Antibody swaps against a bacterial zinc-binding protein, round by round

The target is a zinc-binding protein from bacteria, and the sequence shown may be only one domain of it.

Target sequence: MKKVIVLPCSGIGKPAGEIGRQAAYTLADQLRPEQCVRICLARLMIDEPDSVSLVRDNLVITLDGCPEDCARKNVERIKNKVNHAFHVTDFMNQFPELKPEGILNLGEDGSHLATRLAEHLAAEVDRLTGEGA

Starting antibody Fv, with heavy chain (HC) and light chain (LC) each numbered sequentially: VH: DVQLQESGPSLVKPSQTLSLTCSVTGDSRSIVGWSWIRKFPGNRLEYMGYVDLSGDTYYNPSLKSRISITRDTSKNQYYLDLNSVTTEDTATYYCANRALSYWGQGTLVTVSA VL: DIVLTQSPATLSVTPGNSVSLSCRASQSIRNFLHWYQQKSHESPRLLIKYASQSVSGIPSRFSGSGSGTDFTLSINSVETEDFGMYFCQQAFNYPLTFGGGTKLEIK

Backbone model:
Amino acid sequence: MKKVIVLPCSGIGKPAGEIGRQAAYTLADQLRPEQCVRICLARLMIDEPDSVSLVRDNLVITLDGCPEDCARKNVERIKNKVNHAFHVTDFMNQFPELKPEGILNLGEDGSHLATRLAEHLAAEVDRLTGEGA
Amino acid sequence: DVQLQESGPSLVKPSQTLSLTCSVTGDSRSIVGWSWIRKFPGNRLEYMGYVDLSGDTYYNPSLKSRISITRDTSKNQYYLDLNSVTTEDTATYYCANRALSYWGQGTLVTVSA
Amino acid sequence: DIVLTQSPATLSVTPGNSVSLSCRASQSIRNFLHWYQQKSHESPRLLIKYASQSVSGIPSRFSGSGSGTDFTLSINSVETEDFGMYFCQQAFNYPLTFGGGTKLEIK
């Protein structure tokens, strides 16, 4: 079974960043615990050897909370290919009725967005690994 | 074909640290994290925590001040340290993958004066 | 912590008959419920994942159903090798928790 690295951007001060982070936790902890490993963008930015090796050697999904694409760009510094780069705000725009309450506490709607994003990512993991075909 | 095997002392004195090793053999490419679980006399199972390939950890709050789970990926070995044990820590200790789909054989640890 | 309550605590059955084992969660866990078998002096063996999904290498007489708070493990035509302990485990929230077990024994 191929490993998938899930790299959320640390998006300080933005609900989209927290939604991406919670989605990465839900994906790795509940939905695909045999395949998915979260890594921390900050560890990748300082070239921590384990984080660099995981990104280099495995399939990678990035979750960016804003258009600066910090997670994607940091993976691209290490290798040519990010297997899928997500913009969390693009996903949120598909559910305009769900409004996150805040950053530290997303509220019920924000948590729903994170859960829905995690489910979408699980399907993408299946596509990338050929499990769901 | 992945095998997980626990090793360590079978007898530990109260107030000491219980230290166990999980050794992983076979094709470990499918393993993304390692969990520790224990089974008390009377068949109660307790999830203790995990460490993953990135070094991230989770510890059960019931154990948080006493537990440490660490890894040495170069040796394919994963470690449990449980500090300040009492007789209530007597249990069979298992290592498993993060999803709990592969389990070791278990090792009985008795805490006794 | 999410509490899982298994019933009955002990279930006596004649080989060839079918049985159902119950697991009830203290809150909704959707389908994040797994079933394990543990025979004497062995480690737990995963039987059913995500409430109803089959696991490779497990006999088809084992099946699971339920969602939310009420879950059932069914064993059609129990065989002598099936006797032992059965545990449910939730994977909805950490800490992961287990039910107290059902002992399946020969009648």

Every structure and every binding outcome below was computed from modelled complexes of target and binder; none was measured.

Round 1 made three swaps in the starting design, which served as the first baseline: HC Y50S in CDR-H2, HC R98H in CDR-H3 and LC Y50G in CDR-L2. Together they were predicted to weaken binding by a large margin. In the baseline, HC Y50 hydrogen-bonded to the target's R38. HC R98 lay against the target's A28 and formed a salt bridge with its D29, though it also sat near the like-charged R38. The side chain of LC Y50 hydrogen-bonded to the backbone of the target's Q30 and L31. None of the replacements could be placed reliably in the model. Serine and glycine probably lacked the reach of the tyrosines, but the round cannot divide the blame. The baseline stayed as it was.

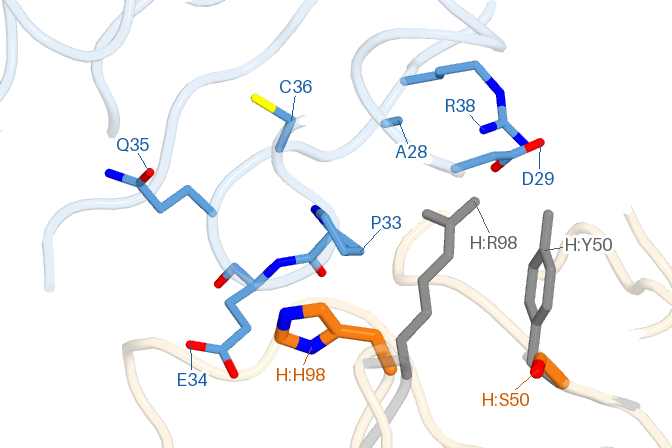
HC R98H and HC Y50S laid onto the earlier design's pose near target residues A28, D29 and R38, with old side chains gray, new ones orange and the target's residues blue. In every panel, a dashed line is a polar contact in that particular model; the text follows the consensus of the predictions, so the two can differ.

Round 2 tested a single swap, HC R29Q in CDR-H1. R29Q vs. the baseline, in predicted binding: advantage to the variant. The listed contact did not change, since the backbone of residue 29 hydrogen-bonded to the target's K3 before and after. The contacts alone therefore do not explain the gain. One possible reason is that glutamine removed a positive charge from the neighborhood of the positively charged K3. Q29 was carried forward into the new baseline.

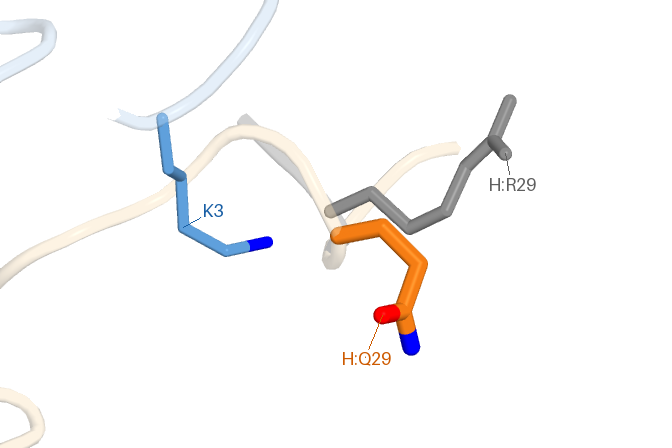
HC R29Q beside target residue K3.

Round 3 changed two neighbors in CDR-L3, LC A91G and LC N93W. Applied to this binder, the pair was predicted to yield a much looser binder of the target. Both original residues had only grazed the target's Q30. G91 still made slight contact, now with the target's D29 and Q30, while W93 held no lasting contact with the target. Tryptophan's bulk may have been hard to accommodate here, but the two swaps were not separated. The baseline was kept.

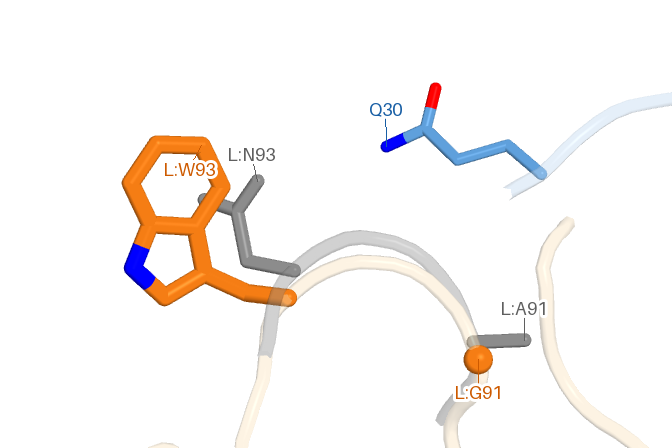
LC A91G and LC N93W near target residue Q30.

Round 4 tried HC S54L in CDR-H2 on its own. The predicted effect of S54L on binding was strongly detrimental. In the baseline, the small side chain of S54 hydrogen-bonded to the backbone of the target's R38. The model could not settle on a position for L54, so its contacts are uncertain. The likeliest reason is size, as leucine is much bulkier than serine. The baseline was unchanged.

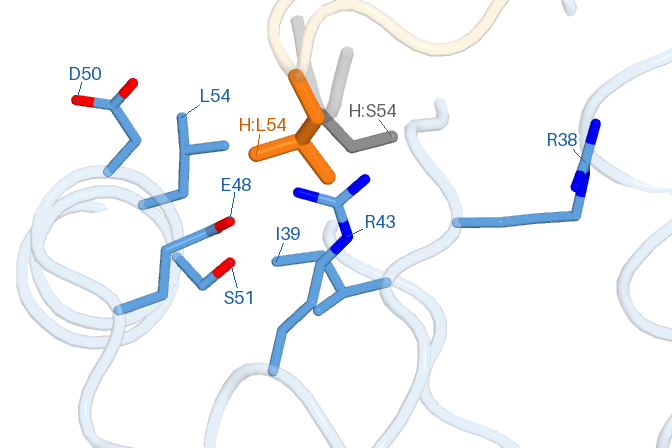
HC S54L near target residues R38, I39, R43 and L54.

Round 5 joined HC Q29E in CDR-H1 with HC S54G in CDR-H2. As a result of this pair, affinity was predicted to hold about level with the baseline. E29 kept the backbone hydrogen bond to the target's K3 and added a salt bridge to it, as opposite charges allow. G54 lost the serine's side-chain hydrogen bond to the backbone of R38, but its own backbone now hydrogen-bonded to the target's R43. Elsewhere, HC Y50 gained a hydrogen bond to the target's D29 and HC D52 a salt bridge with its R38. HC R98 reached the backbone of A28 but no longer rested against D29. These gains brought no clear predicted benefit, and the contacts do not say why. With no advantage shown, the baseline kept Q29 and S54.

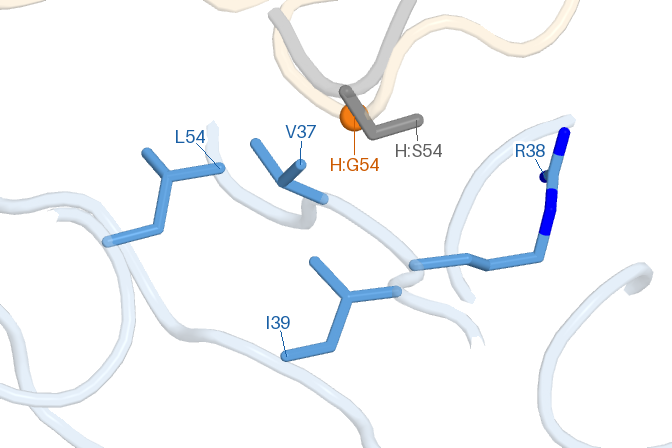
HC S54G near target residues V37, R38, I39 and L54.

Round 6 paired LC F32Y in CDR-L1 with LC N93P in CDR-L3. Together they were predicted to weaken binding. F32 had lain against the target's Q30 and L31; Y32 kept only the contact with L31. P93 lost the slight touch on Q30 that N93 had made. LC F92 also lost its backbone hydrogen bond to Q30, and HC V32 drew away from the target's Q35. HC Y50 and HC R98 picked up new hydrogen bonds, evidently without making up the difference. The added polarity of tyrosine may have suited this contact less well, though proline could equally be responsible. The baseline stood.

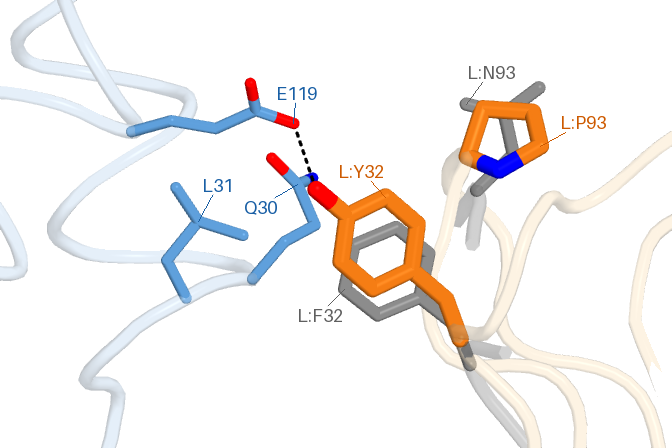
LC F32Y and LC N93P near target residues Q30, L31 and E119.

Round 7 combined HC L53I in CDR-H2 with LC N93S in CDR-L3. The pair vs. the baseline, in predicted binding: advantage to the variant. I53 lay against the same target residues as L53 had: K3, V37 and L54. S93 gave up the faint contact between N93 and the target's Q30. Isoleucine is about as large and greasy as leucine, which fits the preserved contact but does not explain the improvement. Nor can the gain be assigned to either swap. Both I53 and S93 entered the new baseline.

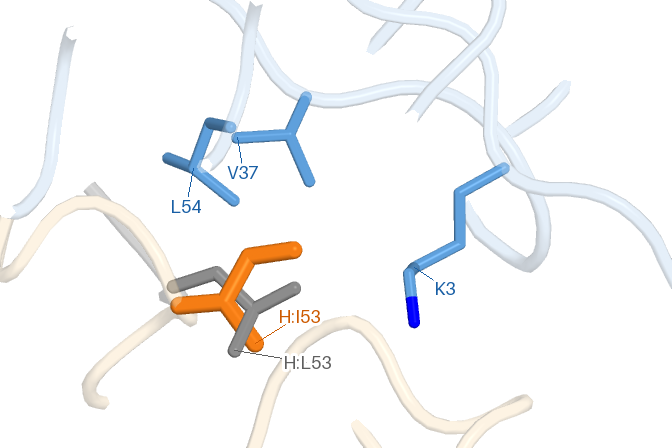
HC L53I near target residues K3, V37 and L54.

Round 8 placed two larger aromatic residues in the heavy chain, HC I31W in CDR-H1 and HC I53Y in CDR-H2. Applied to this binder, they were predicted to yield a much looser binder of the target. I31 had made only light contact with the target's K3, while I53 had lain against K3, V37 and L54. Neither new side chain could be positioned with confidence. The extra bulk of tryptophan and tyrosine may have been too much for this area, but the swaps came together and neither can be singled out. The baseline remained.

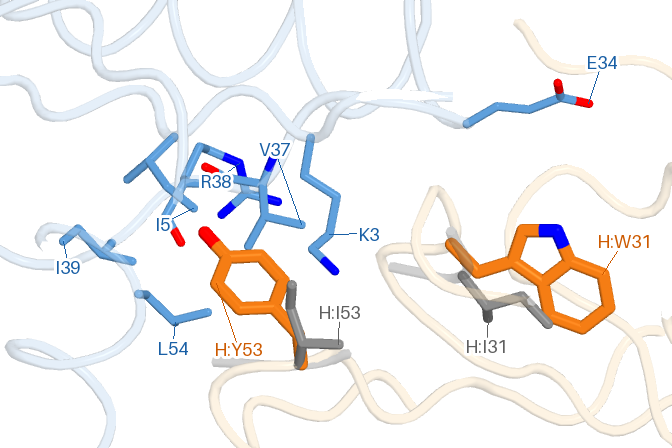
HC I53Y and HC I31W laid onto the earlier design's pose near target residues K3, V37 and L54.

Round 9 made three heavy-chain swaps: S30L and V32T in CDR-H1, and D52E in CDR-H2. The predicted effect of the trio on binding was strongly detrimental. S30 had lightly touched the target's M1 and E34, V32 had rested on K3, E34 and Q35, and D52 had rested on V37. The model gave no dependable placement for any of the replacements. Threonine is more polar than valine and may suit that contact less, but this is only one candidate among three changes. The baseline was retained.

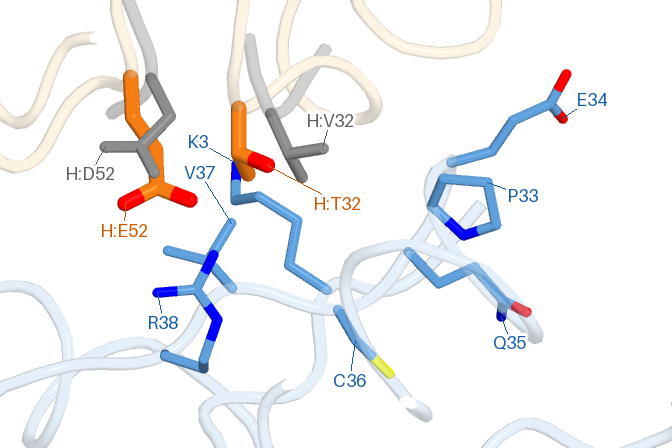
HC V32T and HC D52E laid onto the earlier design's pose near target residues K3, E34, Q35 and V37.

Round 10 brought together HC S54A in CDR-H2 and HC R98K in CDR-H3. As a result of these swaps, affinity was predicted to increase. S54 had been in slight contact with the target's V37, R38, I39 and L54; the backbone of A54 now hydrogen-bonded to R43. K98 kept the salt bridge with the target's D29, still close to the like-charged R38, and its side chain gained a hydrogen bond to the backbone of A28. Lysine preserves arginine's positive charge, which probably helped hold the bond to D29. The share owed to each swap is unknown. A54 and K98 were both carried forward.

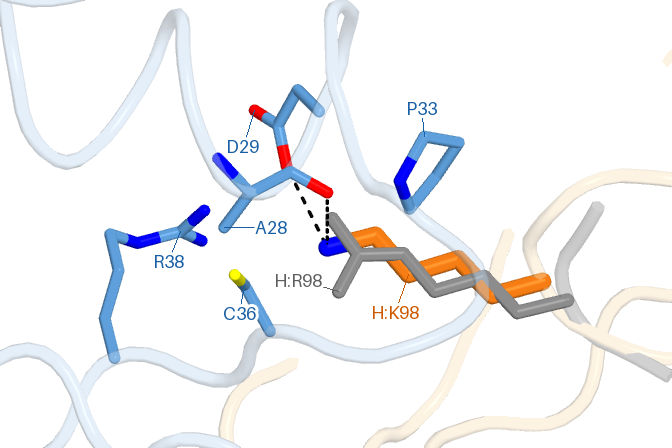
HC R98K near target residues A28, D29 and R38.

Round 11 changed three positions: HC S30R and HC I31F in CDR-H1, and LC F32I in CDR-L1. Together they were predicted to improve binding. R30 and F31 made only light contacts, R30 with the target's K3 and E34 and F31 with K3. I32 touched Q30 and L31 more lightly than F32 had. HC N97 gained a hydrogen bond to the target's E34, while HC K98 lost its bond to the backbone of A28. The contacts do not clearly explain the gain, and no single swap can claim it. All three joined the baseline.

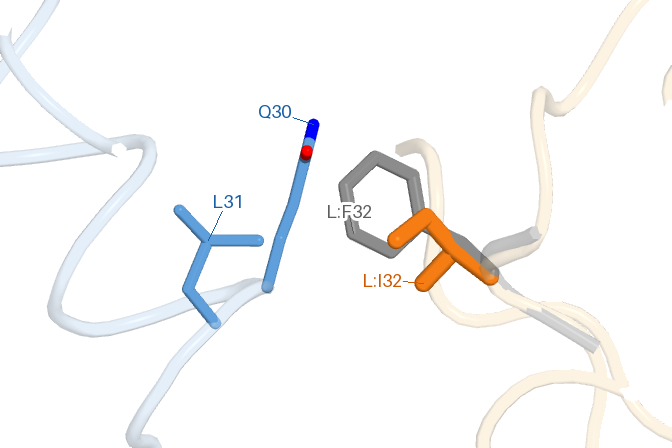
LC F32I near target residues Q30 and L31.

Round 12 tested HC Y50S in CDR-H2 alone. Y50S vs. the baseline, in predicted binding: advantage to the baseline. Y50 had hydrogen-bonded to the target's R38, and S50 held no lasting contact. HC V32 also lost its contact with the target's E34, while HC K98 regained its hydrogen bond to the backbone of A28. Serine is polar too, but it is much smaller than tyrosine and was probably too short to replace it. The baseline kept Y50.

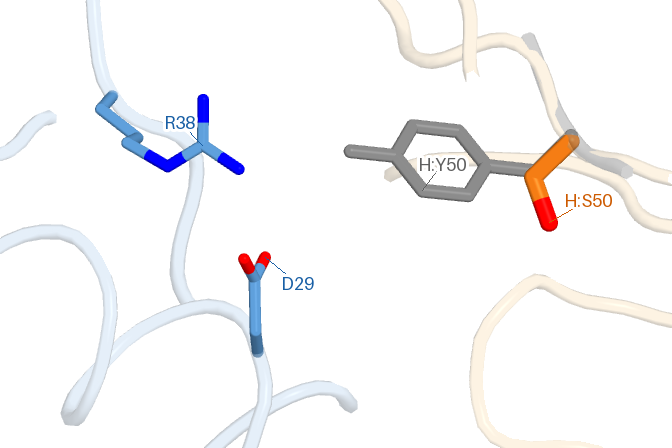
HC Y50S near target residues D29 and R38.

Round 13 paired HC A99V in CDR-H3 with LC Y50R in CDR-L2. Applied to this binder, the pair was predicted to yield a looser binder of the target. V99 still lay against the target's P33 and E34, as A99 had. R50 kept the hydrogen bonds to the backbone of Q30 and L31, and also rested on L31. What disappeared were the hydrogen bonds from HC N97 and HC S101 to the target's E34. Their loss may account for the drop, though which swap caused it is unclear. The baseline was kept.

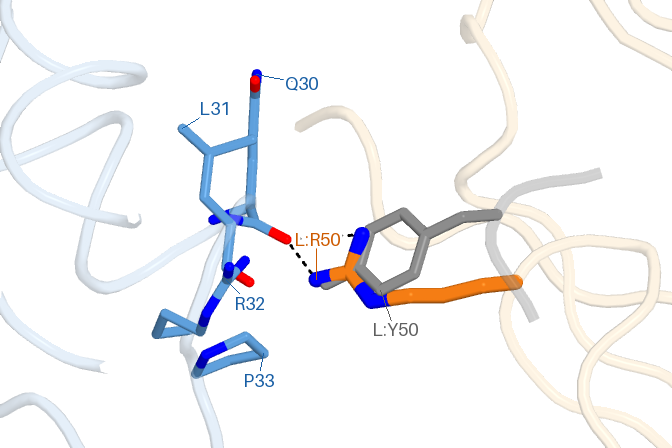
LC Y50R near target residues Q30, L31, R32 and P33.

Round 14 made one swap, HC D52E in CDR-H2. The predicted effect of D52E on binding was detrimental. D52 had rested against the target's V37. E52 instead formed a salt bridge with R38, but it also came close to D29, which carries the same negative charge. That repulsion may have outweighed the new salt bridge. D52 stayed in the baseline.

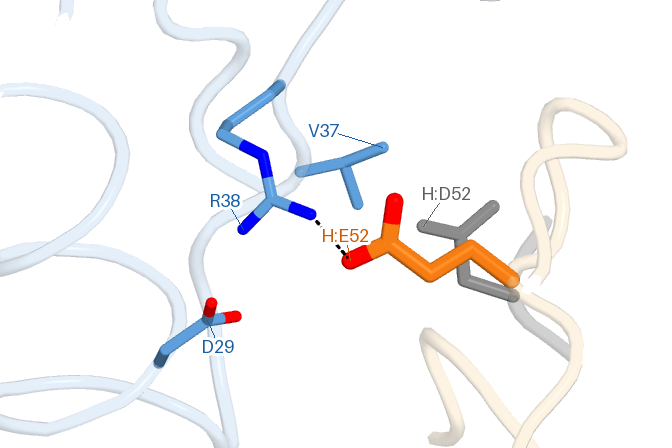
HC D52E near target residues D29, V37 and R38.

Round 15 combined HC Y50I in CDR-H2 with LC R30G in CDR-L1. As a result of the two swaps, affinity was predicted to decrease. I50 lost the hydrogen bond to the target's R38, and G30 lost the salt bridge with its E119. Neither held a lasting contact. HC K98 gained bonds to the backbone of A28 and C36 and a contact with P33, while HC V32 let go of E34. Neither replacement has a side chain able to form the lost polar bond, which probably contributed. The baseline was left alone.

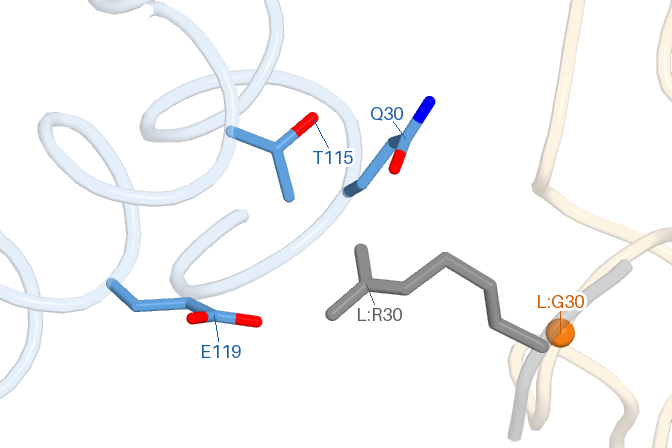
LC R30G near target residues Q30, T115 and E119.

Round 16 paired HC D52G in CDR-H2 with LC I32H in CDR-L1. Together they were predicted to weaken binding by a large margin. G52 lost the contact with the target's V37, while H32 rested more firmly on Q30. Three other contacts vanished: the backbone hydrogen bond from HC A54 to R43, the salt bridge from HC D56 to R43, and the hydrogen bond from HC N97 to E34. Glycine has no side chain to fill aspartate's place, which may be part of the cause. The baseline did not change.

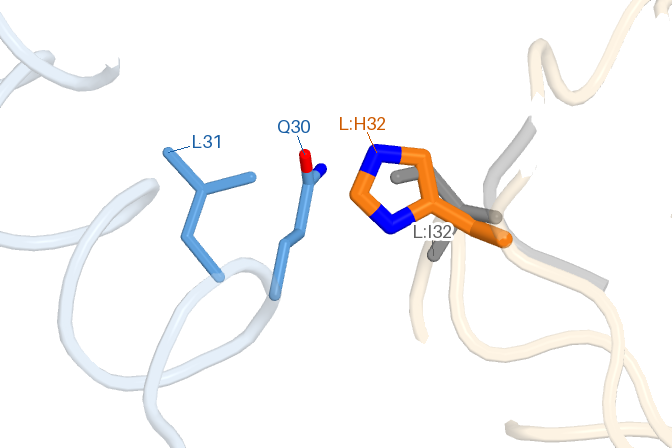
LC I32H near target residues Q30 and L31.

The best design overall was therefore the baseline set in round 11, predicted to bind far better than the starting antibody. It carries HC R29Q, S30R, I31F, L53I, S54A and R98K, with LC F32I and N93S.

Best design, heavy and light chains: VH: DVQLQESGPSLVKPSQTLSLTCSVTGDSQRFVGWSWIRKFPGNRLEYMGYVDIAGDTYYNPSLKSRISITRDTSKNQYYLDLNSVTTEDTATYYCANKALSYWGQGTLVTVSA VL: DIVLTQSPATLSVTPGNSVSLSCRASQSIRNILHWYQQKSHESPRLLIKYASQSVSGIPSRFSGSGSGTDFTLSINSVETEDFGMYFCQQAFSYPLTFGGGTKLEIK

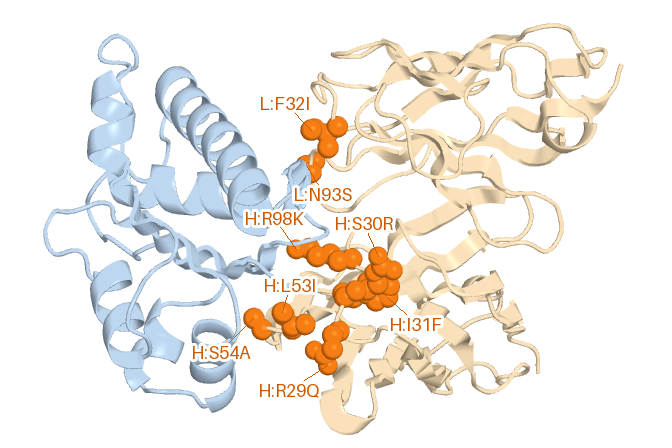
The whole complex, with the target pale blue, the binder pale orange and the side chains that differ from the start shown as orange spheres.

What do the predictions favor against this target? The clearest lessons come from swaps tested alone. HC 50 wants a tyrosine that can reach R38: serine was predicted worse by itself, and isoleucine did no better in a pair. HC 52 wants aspartate, since the longer glutamate lost alone and glycine lost in a pair. HC 54 wants a small residue: leucine was predicted much worse alone, glycine held level in a pair, and alanine was part of a gain. At HC 29, near the target's K3, glutamine was favored over arginine.

Other lessons are less certain because swaps came together. HC 98 seems to want a positive charge facing D29, as lysine appeared in a gain and histidine in a large loss. HC 53 suits an aliphatic side chain against K3, V37 and L54, while tyrosine there came with a large loss. HC V32, resting on K3, E34 and Q35, is best left alone until threonine is tested by itself. On the light chain, Y50 and R30 are worth keeping for their bonds to the Q30 and L31 backbone and to E119. Isoleucine at LC 32 and serine at LC 93 both appeared in gains.

The things to avoid, as far as these predictions go, are bulk at HC 54, a longer acid at HC 52, and the loss of the tyrosine at HC 50. A new contact is also no guarantee: several variants gained hydrogen bonds or salt bridges and were still predicted to bind no better.